Substitutions in an antibody Fv against holo-[acyl-carrier-protein] synthase

Target, from Aquifex aeolicus: MIGVDIVKNERIKDALERFGDKFLDRIYTKRELEYCYAHCDFLPCLAARWAGKEAVLKAFYTEFKIFLRFKEIEILGNRGRPPTVVINREGVEEILKNYEVIVSLSHERDYSVAVAYIKKKS

Starting antibody: VH: EVQLVQSGAEVKKPGSSVKVSCKASGGTLSKVVISWVRQAPGQGLEWMGGILPRYDITNYAQKFQGRVTITADESTSTAYMELSSLRSEDTAVYYCARLLIFNINSEFVSWGQGTLVTVSS VL: NFMLTQPHSVSESPGKTVTISCTRSSGSIGKNYVYWYQQRPGSAPTTVIYRNNKRPSGVPDRFSGSIDSSSNSASLTISGLKTEDEADYYCQSIGSSTNREVFGGGTKLTVL

A model of the two together, with the target as the first chain:
Amino acid sequence: MIGVDIVKNERIKDALERFGDKFLDRIYTKRELEYCYAHCDFLPCLAARWAGKEAVLKAFYTEFKIFLRFKEIEILGNRGRPPTVVINREGVEEILKNYEVIVSLSHERDYSVAVAYIKKKS
Amino acid sequence: EVQLVQSGAEVKKPGSSVKVSCKASGGTLSKVVISWVRQAPGQGLEWMGGILPRYDITNYAQKFQGRVTITADESTSTAYMELSSLRSEDTAVYYCARLLIFNINSEFVSWGQGTLVTVSS
Amino acid sequence: NFMLTQPHSVSESPGKTVTISCTRSSGSIGKNYVYWYQQRPGSAPTTVIYRNNKRPSGVPDRFSGSIDSSSNSASLTISGLKTEDEADYYCQSIGSSTNREVFGGGTKLTVL
Repeated sequence: MIGVDIVKNERIKDALERFGDKFLDRIYTKRELEYCYAHCDFLPCLAARWAGKEAVLKAFYTEFKIFLRFKEIEILGNRGRPPTVVINREGVEEILKNYEVIVSLSHERDYSVAVAYIKKKS
Repeated sequence: EVQLVQSGAEVKKPGSSVKVSCKASGGTLSKVVISWVRQAPGQGLEWMGGILPRYDITNYAQKFQGRVTITADESTSTAYMELSSLRSEDTAVYYCARLLIFNINSEFVSWGQGTLVTVSS
Repeated sequence: NFMLTQPHSVSESPGKTVTISCTRSSGSIGKNYVYWYQQRPGSAPTTVIYRNNKRPSGVPDRFSGSIDSSSNSASLTISGLKTEDEADYYCQSIGSSTNREVFGGGTKLTVL
């Protein structure tokens, strides 16, 4: 199952300006924040993960009819590799044994895009 | 354009509470911020607080912390602002304002028509 | 915490250009988005500029917004003034601290 999302980076800035840490804490995990804020240009990093979480949420609901919350979806950066997705949700352990959740992220100055793909494990 | 329709004018006694509604007609609250702003007679605009309904995140101006409660009901596309322990200084027009976020194609802030709240004995 | 200072009033003739300033008392004006609102007497505000310099659909291109970091201010510029532009104008900036949304005191524009 495929999910896709695109967002303008400035829209994440709108939410961040208005709600600050409350927005960050509701949406992102500590590890995601530490990774993004280690970069000079953290806003595209946050926006790409937001789009990634939305893409995963769409794909997961379409495949399994389970509505994940954003903080239950963790998108971790790997040096020189695609990001890793971790689903922190009770009651889906059997799904995660049999299926792999994969994301690809891309961004430029103004936009971030994410694709999520759910496939059976061999 | 989404229109914001607010509840009607109210006359309240000091010490009571008021709850103003703001209904988004022709749209949803899933991708918006709703801000509440008031304007006393002959005065400027004063921010009271805001809500991001999709994630149920609220933020309040320090002046109103403890007296204001902002909520939203996505099923009815309606936001609410409740102000308690009313004083005569709370006599004002109360506005809701809507910013679309997380939507590529819609980029502007719209305002409700305002709700006059008069606090008098 | 910061304040936004606007002139109390400005006036100018039809067809001319006016600039309304919005000066931030502390912290950089350029760090946060600035918005501009028009309010005609007896009416709700309407947005004429968002995110520093962008116009909502339906706002004429004679309205423009700018940021000047050297004076720590934002400006609303209205060229080709029309009598219908006579209104109160408010700037707004978003803060990161205890006051998330800050309005300027407002400017009354008279078109004579």

The site was largely helical. The target offered a nonpolar patch around Phe19, Phe23, Ile27, Trp50 and Phe70, a charged stretch from Glu10 to Arg18, and strand residues including Ile6 and Tyr111.

Antibody residues are marked heavy or light, unmarked residues belong to the target, and numbering is sequential along each chain. All structures and binding effects here were computed, not measured.

1. The first step put arginine in place of heavy Leu99, tyrosine in place of heavy Leu100 and histidine in place of light Arg51. The originals respectively touched Asp14 and Arg18, grazed Arg11, and formed salt bridges with Glu10 and Asp14. Predicted binding was about unchanged, leaving the start as the running best. Heavy Arg99 took over the Asp14 bridge, perhaps compensating.

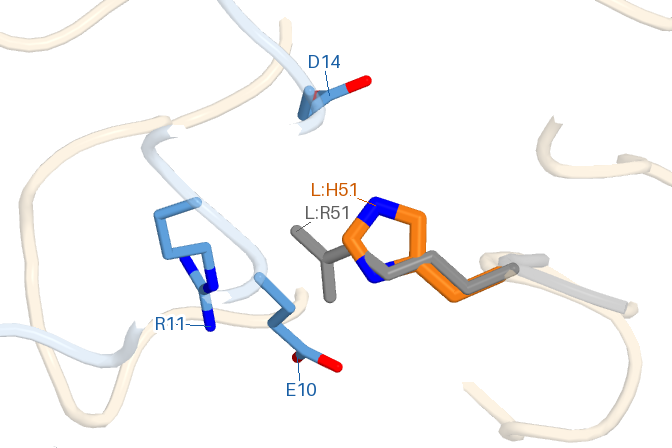
Histidine (orange) in place of light Arg51 (gray), with target Glu10, Arg11 and Asp14 (blue). Dashes in these pictures mark polar contacts in a single prediction; the discussion ignores those that don't recur across predictions.

2. Isoleucine went in place of heavy Leu52, which touched Phe19 and Phe23, and aspartate in place of heavy Tyr55, which met Ile27, Trp50 and Phe70. Predicted binding held level. Both made fewer contacts, possibly offset by a new salt bridge from heavy Lys31 to Asp5.

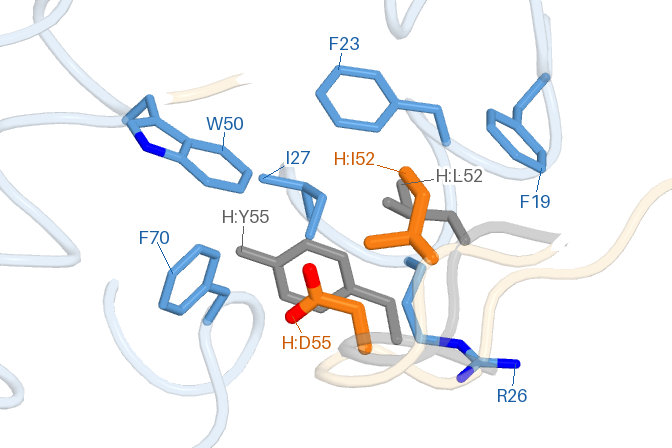
Heavy Ile52 and Asp55 substitutions, with target Phe19, Phe23 and Ile27.

3. Valine went in place of heavy Thr58, whose backbone bonded to Lys22, and histidines in place of light Asn32, near Glu17, and light Lys54, paired with Glu10. Predicted binding was weaker. The backbone hydrogen bond survived, making the lost Glu10 salt bridge a plausible cause.

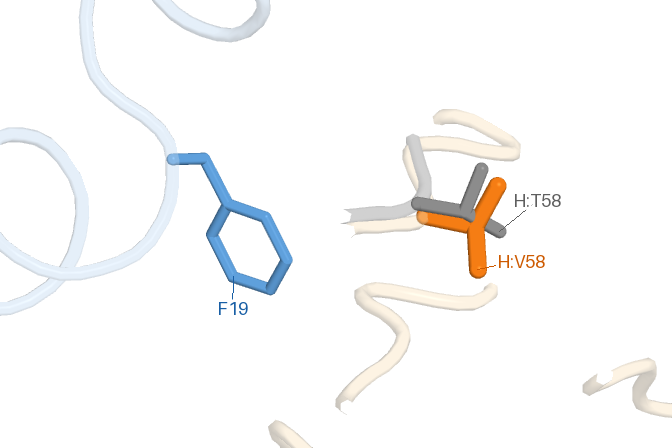
Valine in place of heavy Thr58, with target Phe19.

4. Threonines went in place of heavy Leu100, near Arg11, and heavy Ile104, against Ile6, Lys8 and Tyr111, with glutamine in place of light Arg100, against Arg18. Predicted binding hardly moved. Heavy Thr104 touched Ile6 and Val7, suggesting that the strand accepted a smaller partner.

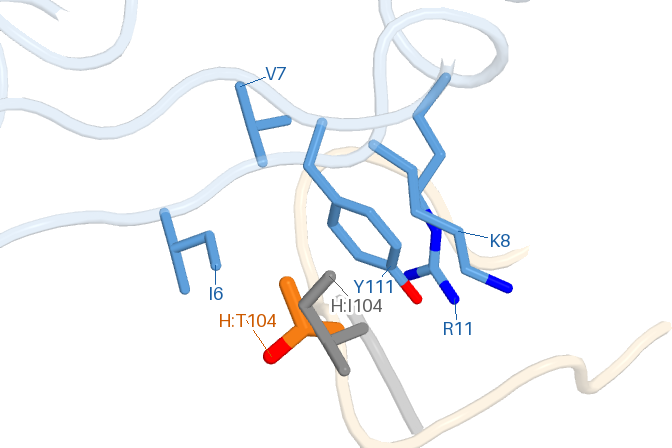
Threonine in place of heavy Ile104, with target Ile6, Val7 and Tyr111.

5. This step combined leucine in place of heavy Val33, beside Phe19, glutamate in place of heavy Tyr55, beside Ile27, and lysine in place of heavy Phe102, which contacted Ile12, Ala15, Phe23 and Trp50. A predicted loss followed. The lysine paired with Glu54 but kept only Trp50 of those neighbors, probably a poor exchange for nonpolar burial.

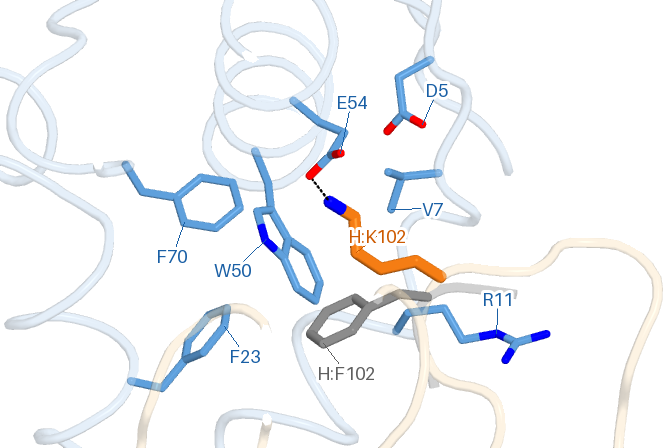
Lysine in place of heavy Phe102, with target Phe23, Trp50 and Glu54.

6. Tyrosines went in place of heavy Ile57, nestled among Phe19, Lys22, Phe23 and Arg26, and the peripheral heavy Ser106 and light Asn32. Predicted binding was far weaker. The complex could not be modelled reliably, so contacts offered no explanation.

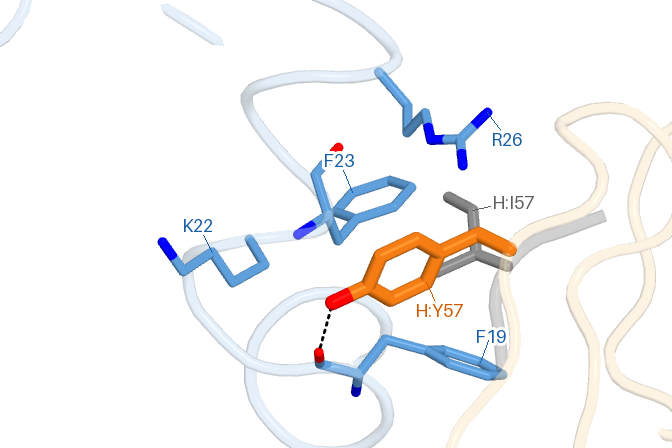
Tyrosine in place of heavy Ile57, with target Phe19, Lys22, Phe23 and Arg26.

7. Isoleucine in place of heavy Gly50, which grazed Phe19, accompanied arginine in place of light Ile94, which lay against Glu17 and Arg18. The pair was predicted to weaken binding. The new arginine bridged to Asp14 and Glu17, but repulsion from Arg18, or crowding at Phe19, may have cost more.

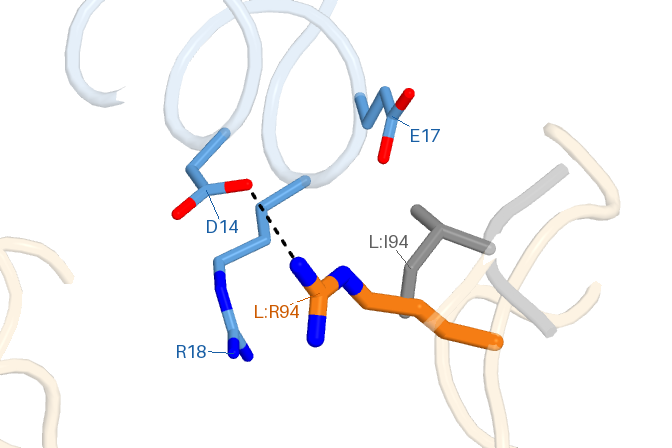
Arginine in place of light Ile94, with target Asp14, Glu17 and Arg18.

8. Lysine went in place of heavy Arg54, leucine in place of heavy Ile101 and tyrosine in place of light Arg100, whose respective partners were Glu54, Asp14 and Arg18. Predicted binding stayed similar. The lysine and tyrosine made no lasting contact, while the leucine also reached Ala15, perhaps balancing this.

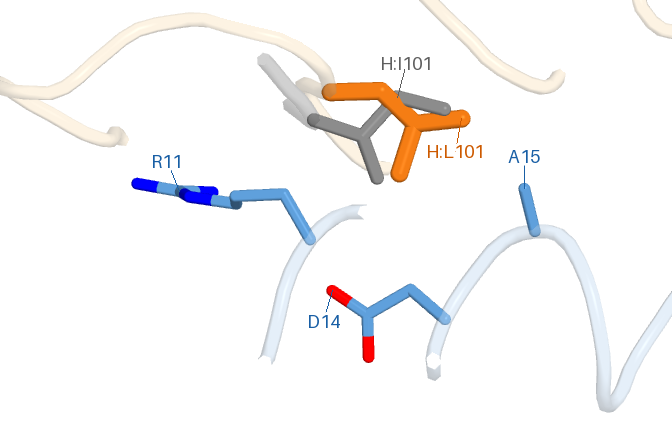
Leucine in place of heavy Ile101, with target Arg11, Asp14 and Ala15.

9. Next came isoleucine in place of heavy Arg54, paired with Glu54, and leucine in place of heavy Ile57, beside Phe19 and Phe23. The result was a predicted loss. The leucine kept the same neighbors, but its different branching may have mattered, since losing the heavy Arg54 salt bridge had been tolerated in step 8.

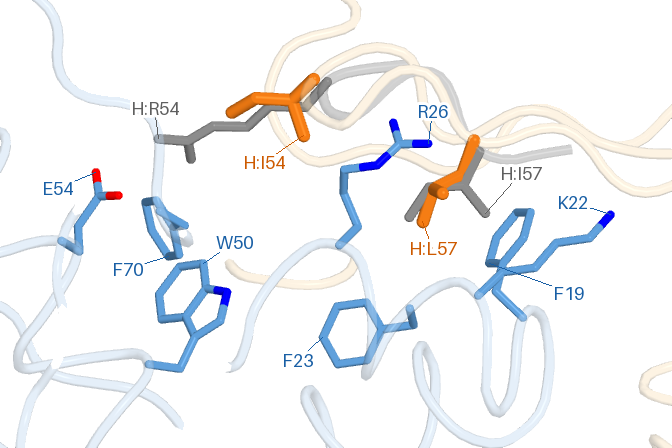
Heavy Ile54 and Leu57 substitutions, with target Phe19, Phe23 and Glu54.

10. Methionine went in place of heavy Phe102, in the nonpolar patch, tryptophan in place of heavy Asn103, backbone-bonded to Arg11, and glutamate in place of light Tyr33, along the charged stretch. Predicted binding weakened. The methionine missed Ile12 and Ala15, the tryptophan disengaged, and the glutamate faced acidic Glu10 and Asp14; any could have contributed.

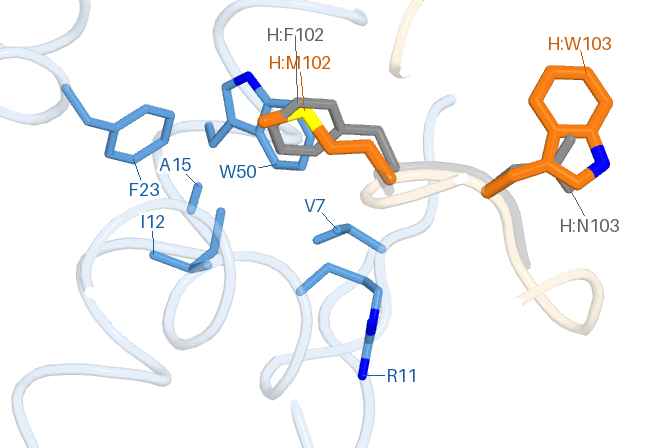
Heavy Met102 and Trp103 substitutions, with target Arg11, Phe23 and Trp50.

11. Valines went in place of heavy Leu100, which brushed Arg11, and light Thr98, which had no regular partner. There was a slight predicted loss. Heavy Val100 gained a backbone hydrogen bond to Arg11, so local contacts did not explain it.

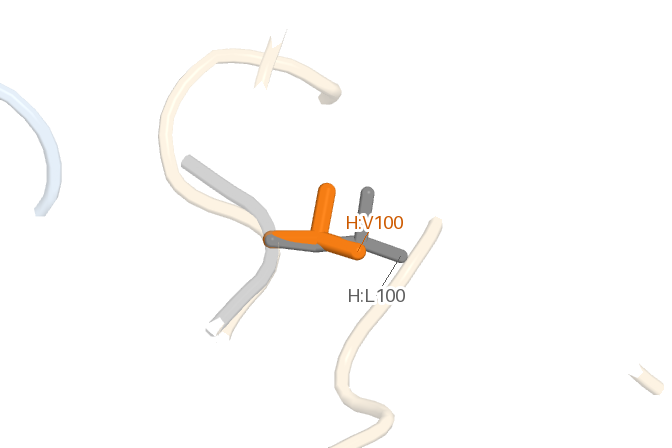
Valine in place of heavy Leu100.

12. This step put valine in place of heavy Tyr55, hydrogen-bonded to Trp50, glutamine in place of light Tyr35, bonded to Asp14, and tyrosine in place of light Ile94, against Arg18. Predicted binding was much the same. The valine still covered the nonpolar patch, and a bond from light Tyr94 to Arg18 may have offset the one lost to Asp14.

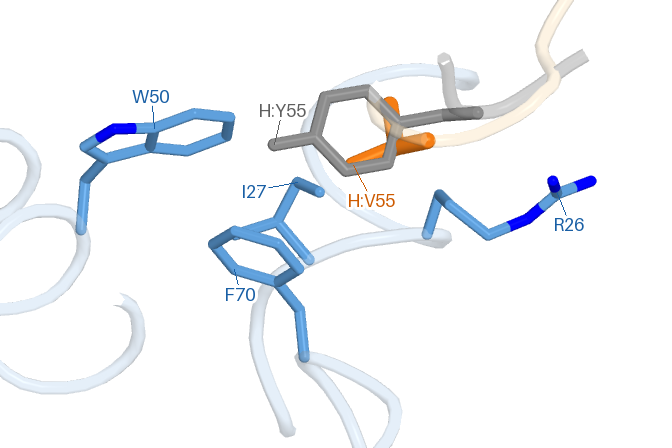
Valine in place of heavy Tyr55, with target Ile27, Trp50 and Phe70.

13. Leucine went in place of heavy Ile101, against Asp14, glutamate in place of the unengaged heavy Asn105, and aspartate in place of heavy Glu107, salt-bridged to Arg11. Predicted binding was slightly stronger, and this became the running best. The leucine added Ala15 contact and a backbone bond to Arg11, perhaps outweighing the lost bridge, although it had also featured in the neutral step 8.

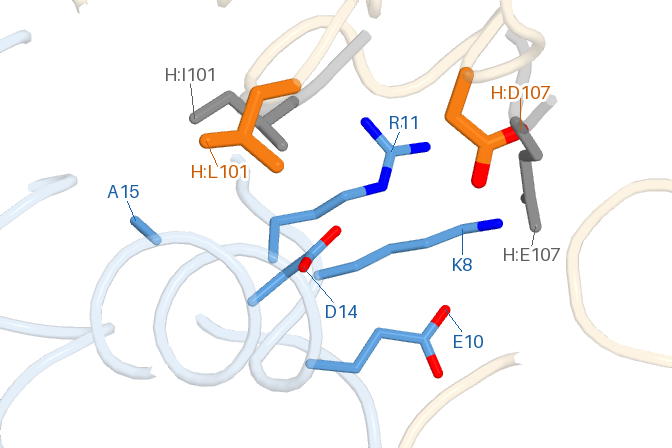
Heavy Leu101 and Asp107 substitutions, with target Arg11, Asp14 and Ala15.

14. Phenylalanine went in place of heavy Tyr55, bonded to Trp50, serine in place of heavy Asn103, backbone-bonded to Arg11, and aspartate in place of light Gly95, near Glu17. A predicted gain carried all three into the running best. The phenylalanine lay against Arg26, Ile27, Trp50 and Phe70, suggesting that nonpolar contact could replace the hydroxyl's bond. The serine kept its backbone bond, and the aspartate had no stable partner.

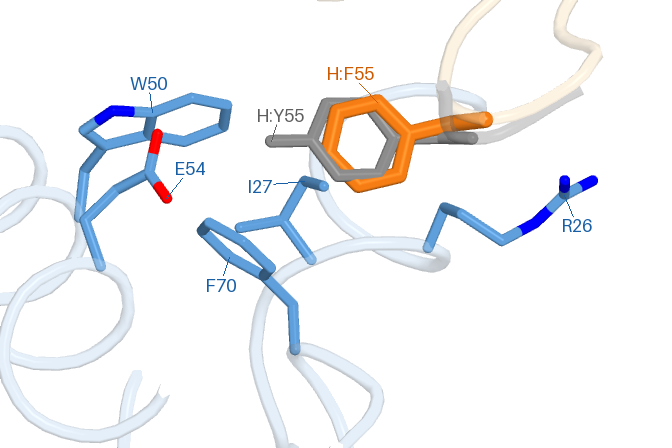
Phenylalanine in place of heavy Tyr55, with target Ile27, Trp50 and Phe70.

15. Phenylalanines went in place of heavy Asn59, bonded to the Arg18 backbone, and heavy Ile104, on the strands, with tyrosine in place of heavy Leu99, near Asp14 and Arg18. The predicted loss was large. Heavy Phe104 kept its neighbors, whereas heavy Phe59 lost the hydrogen bond and close Phe19 contact, making it the likelier cause.

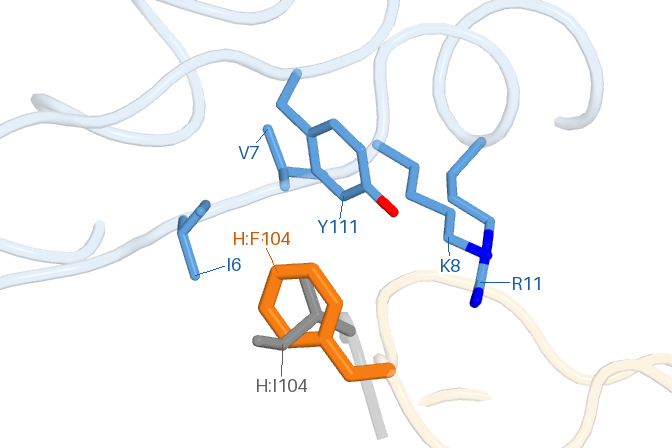
Phenylalanine in place of heavy Ile104, with target Ile6, Val7 and Tyr111.

16. Tyrosine in place of heavy Phe55, against Trp50, joined valine in place of light Ile94 and serine in place of light Asn99, both beside Glu17 and Arg18. Together they were predicted to weaken binding. Both light positions kept their contacts and the tyrosine bonded to Trp50 again, supporting, without isolating, a preference for phenylalanine.

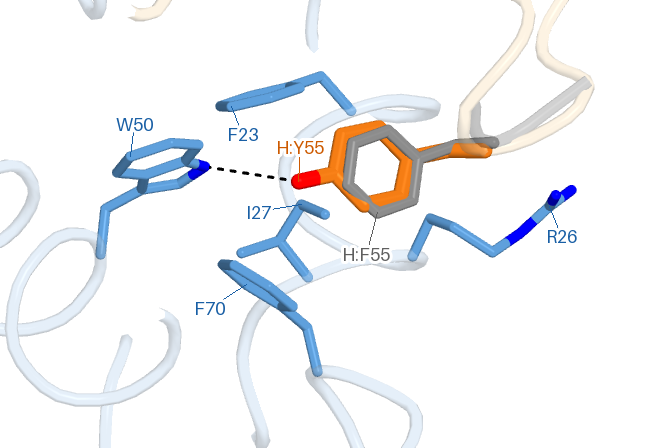
Tyrosine in place of heavy Phe55, with target Ile27, Trp50 and Phe70.

17. Tryptophan went in place of heavy Gly50, near Phe19, phenylalanine in place of heavy Ile57, against Phe19, Lys22 and Arg26, and glutamine in place of light Lys31, near Lys13. Predicted binding fell sharply. Heavy Thr58 and heavy Asn59 lost their hydrogen bonds, as though the large rings had displaced the loop.

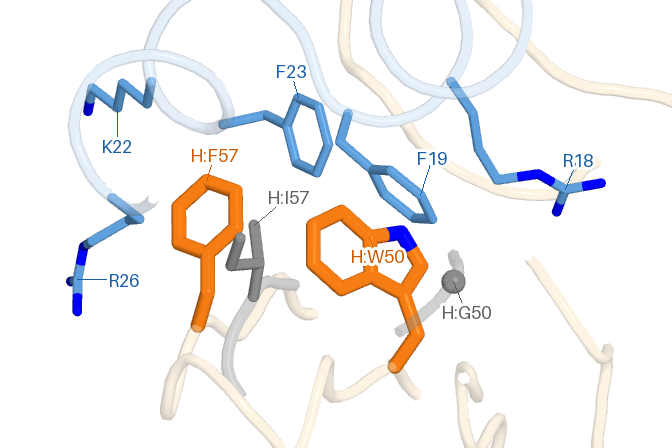
Heavy Trp50 and Phe57 substitutions, with target Phe19, Lys22 and Phe23.

18. Isoleucine went in place of heavy Leu101, against Asp14 and Ala15, and proline in place of light Tyr33, which contacted Glu10, Lys13, Asp14 and Glu17. A slight predicted gain made this the running best. The isoleucine kept both neighbors and the proline merely brushed Glu17, so contacts left the gain unexplained.

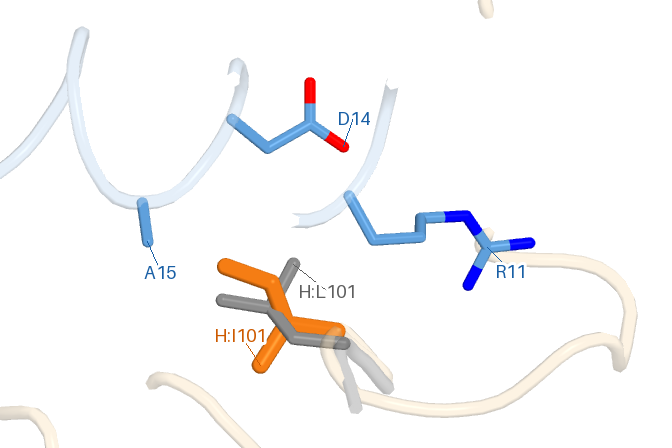
Isoleucine in place of heavy Leu101, with target Arg11, Asp14 and Ala15.

The best design overall came from step 18: VH: EVQLVQSGAEVKKPGSSVKVSCKASGGTLSKVVISWVRQAPGQGLEWMGGILPRFDITNYAQKFQGRVTITADESTSTAYMELSSLRSEDTAVYYCARLLIFSIESDFVSWGQGTLVTVSS VL: NFMLTQPHSVSESPGKTVTISCTRSSGSIGKNPVYWYQQRPGSAPTTVIYRNNKRPSGVPDRFSGSIDSSSNSASLTISGLKTEDEADYYCQSIDSSTNREVFGGGTKLTVL

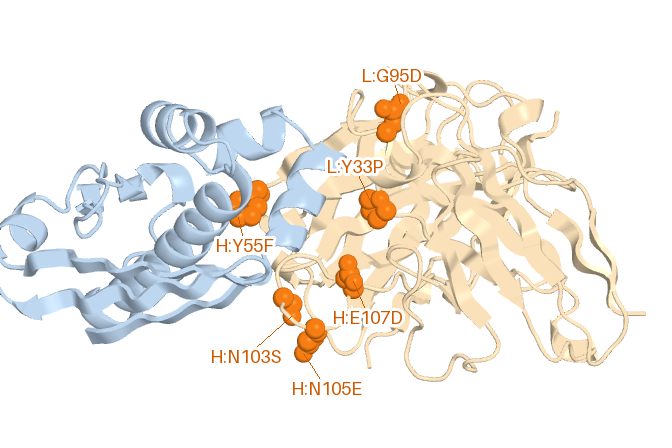
The final complex, with the target pale blue, the antibody pale orange and side chains differing from the start as orange spheres.

Its predicted binding was far stronger than the start's, with a confidently modelled interface. It carried Phe55, Ser103, Glu105 and Asp107 in the heavy chain, and Pro33 and Asp95 in the light. No substitution was tested alone, so individual preferences remained inferences.

On the nonpolar patch, the predictions favored phenylalanines at heavy 55 and 102 and isoleucine at heavy 57, supported by the small heavy Gly50 and hydrogen-bonding heavy Asn59. Along the charged stretch, they favored designs with backbone bonds from the third heavy loop to Arg11, light Arg51 facing Glu10 and Asp14, and light Glu101 facing Arg18. They disfavored combinations that added bulk at heavy 50, 57 or 59, removed the ring at heavy 102, or set like charges against the target at light 33 or 94.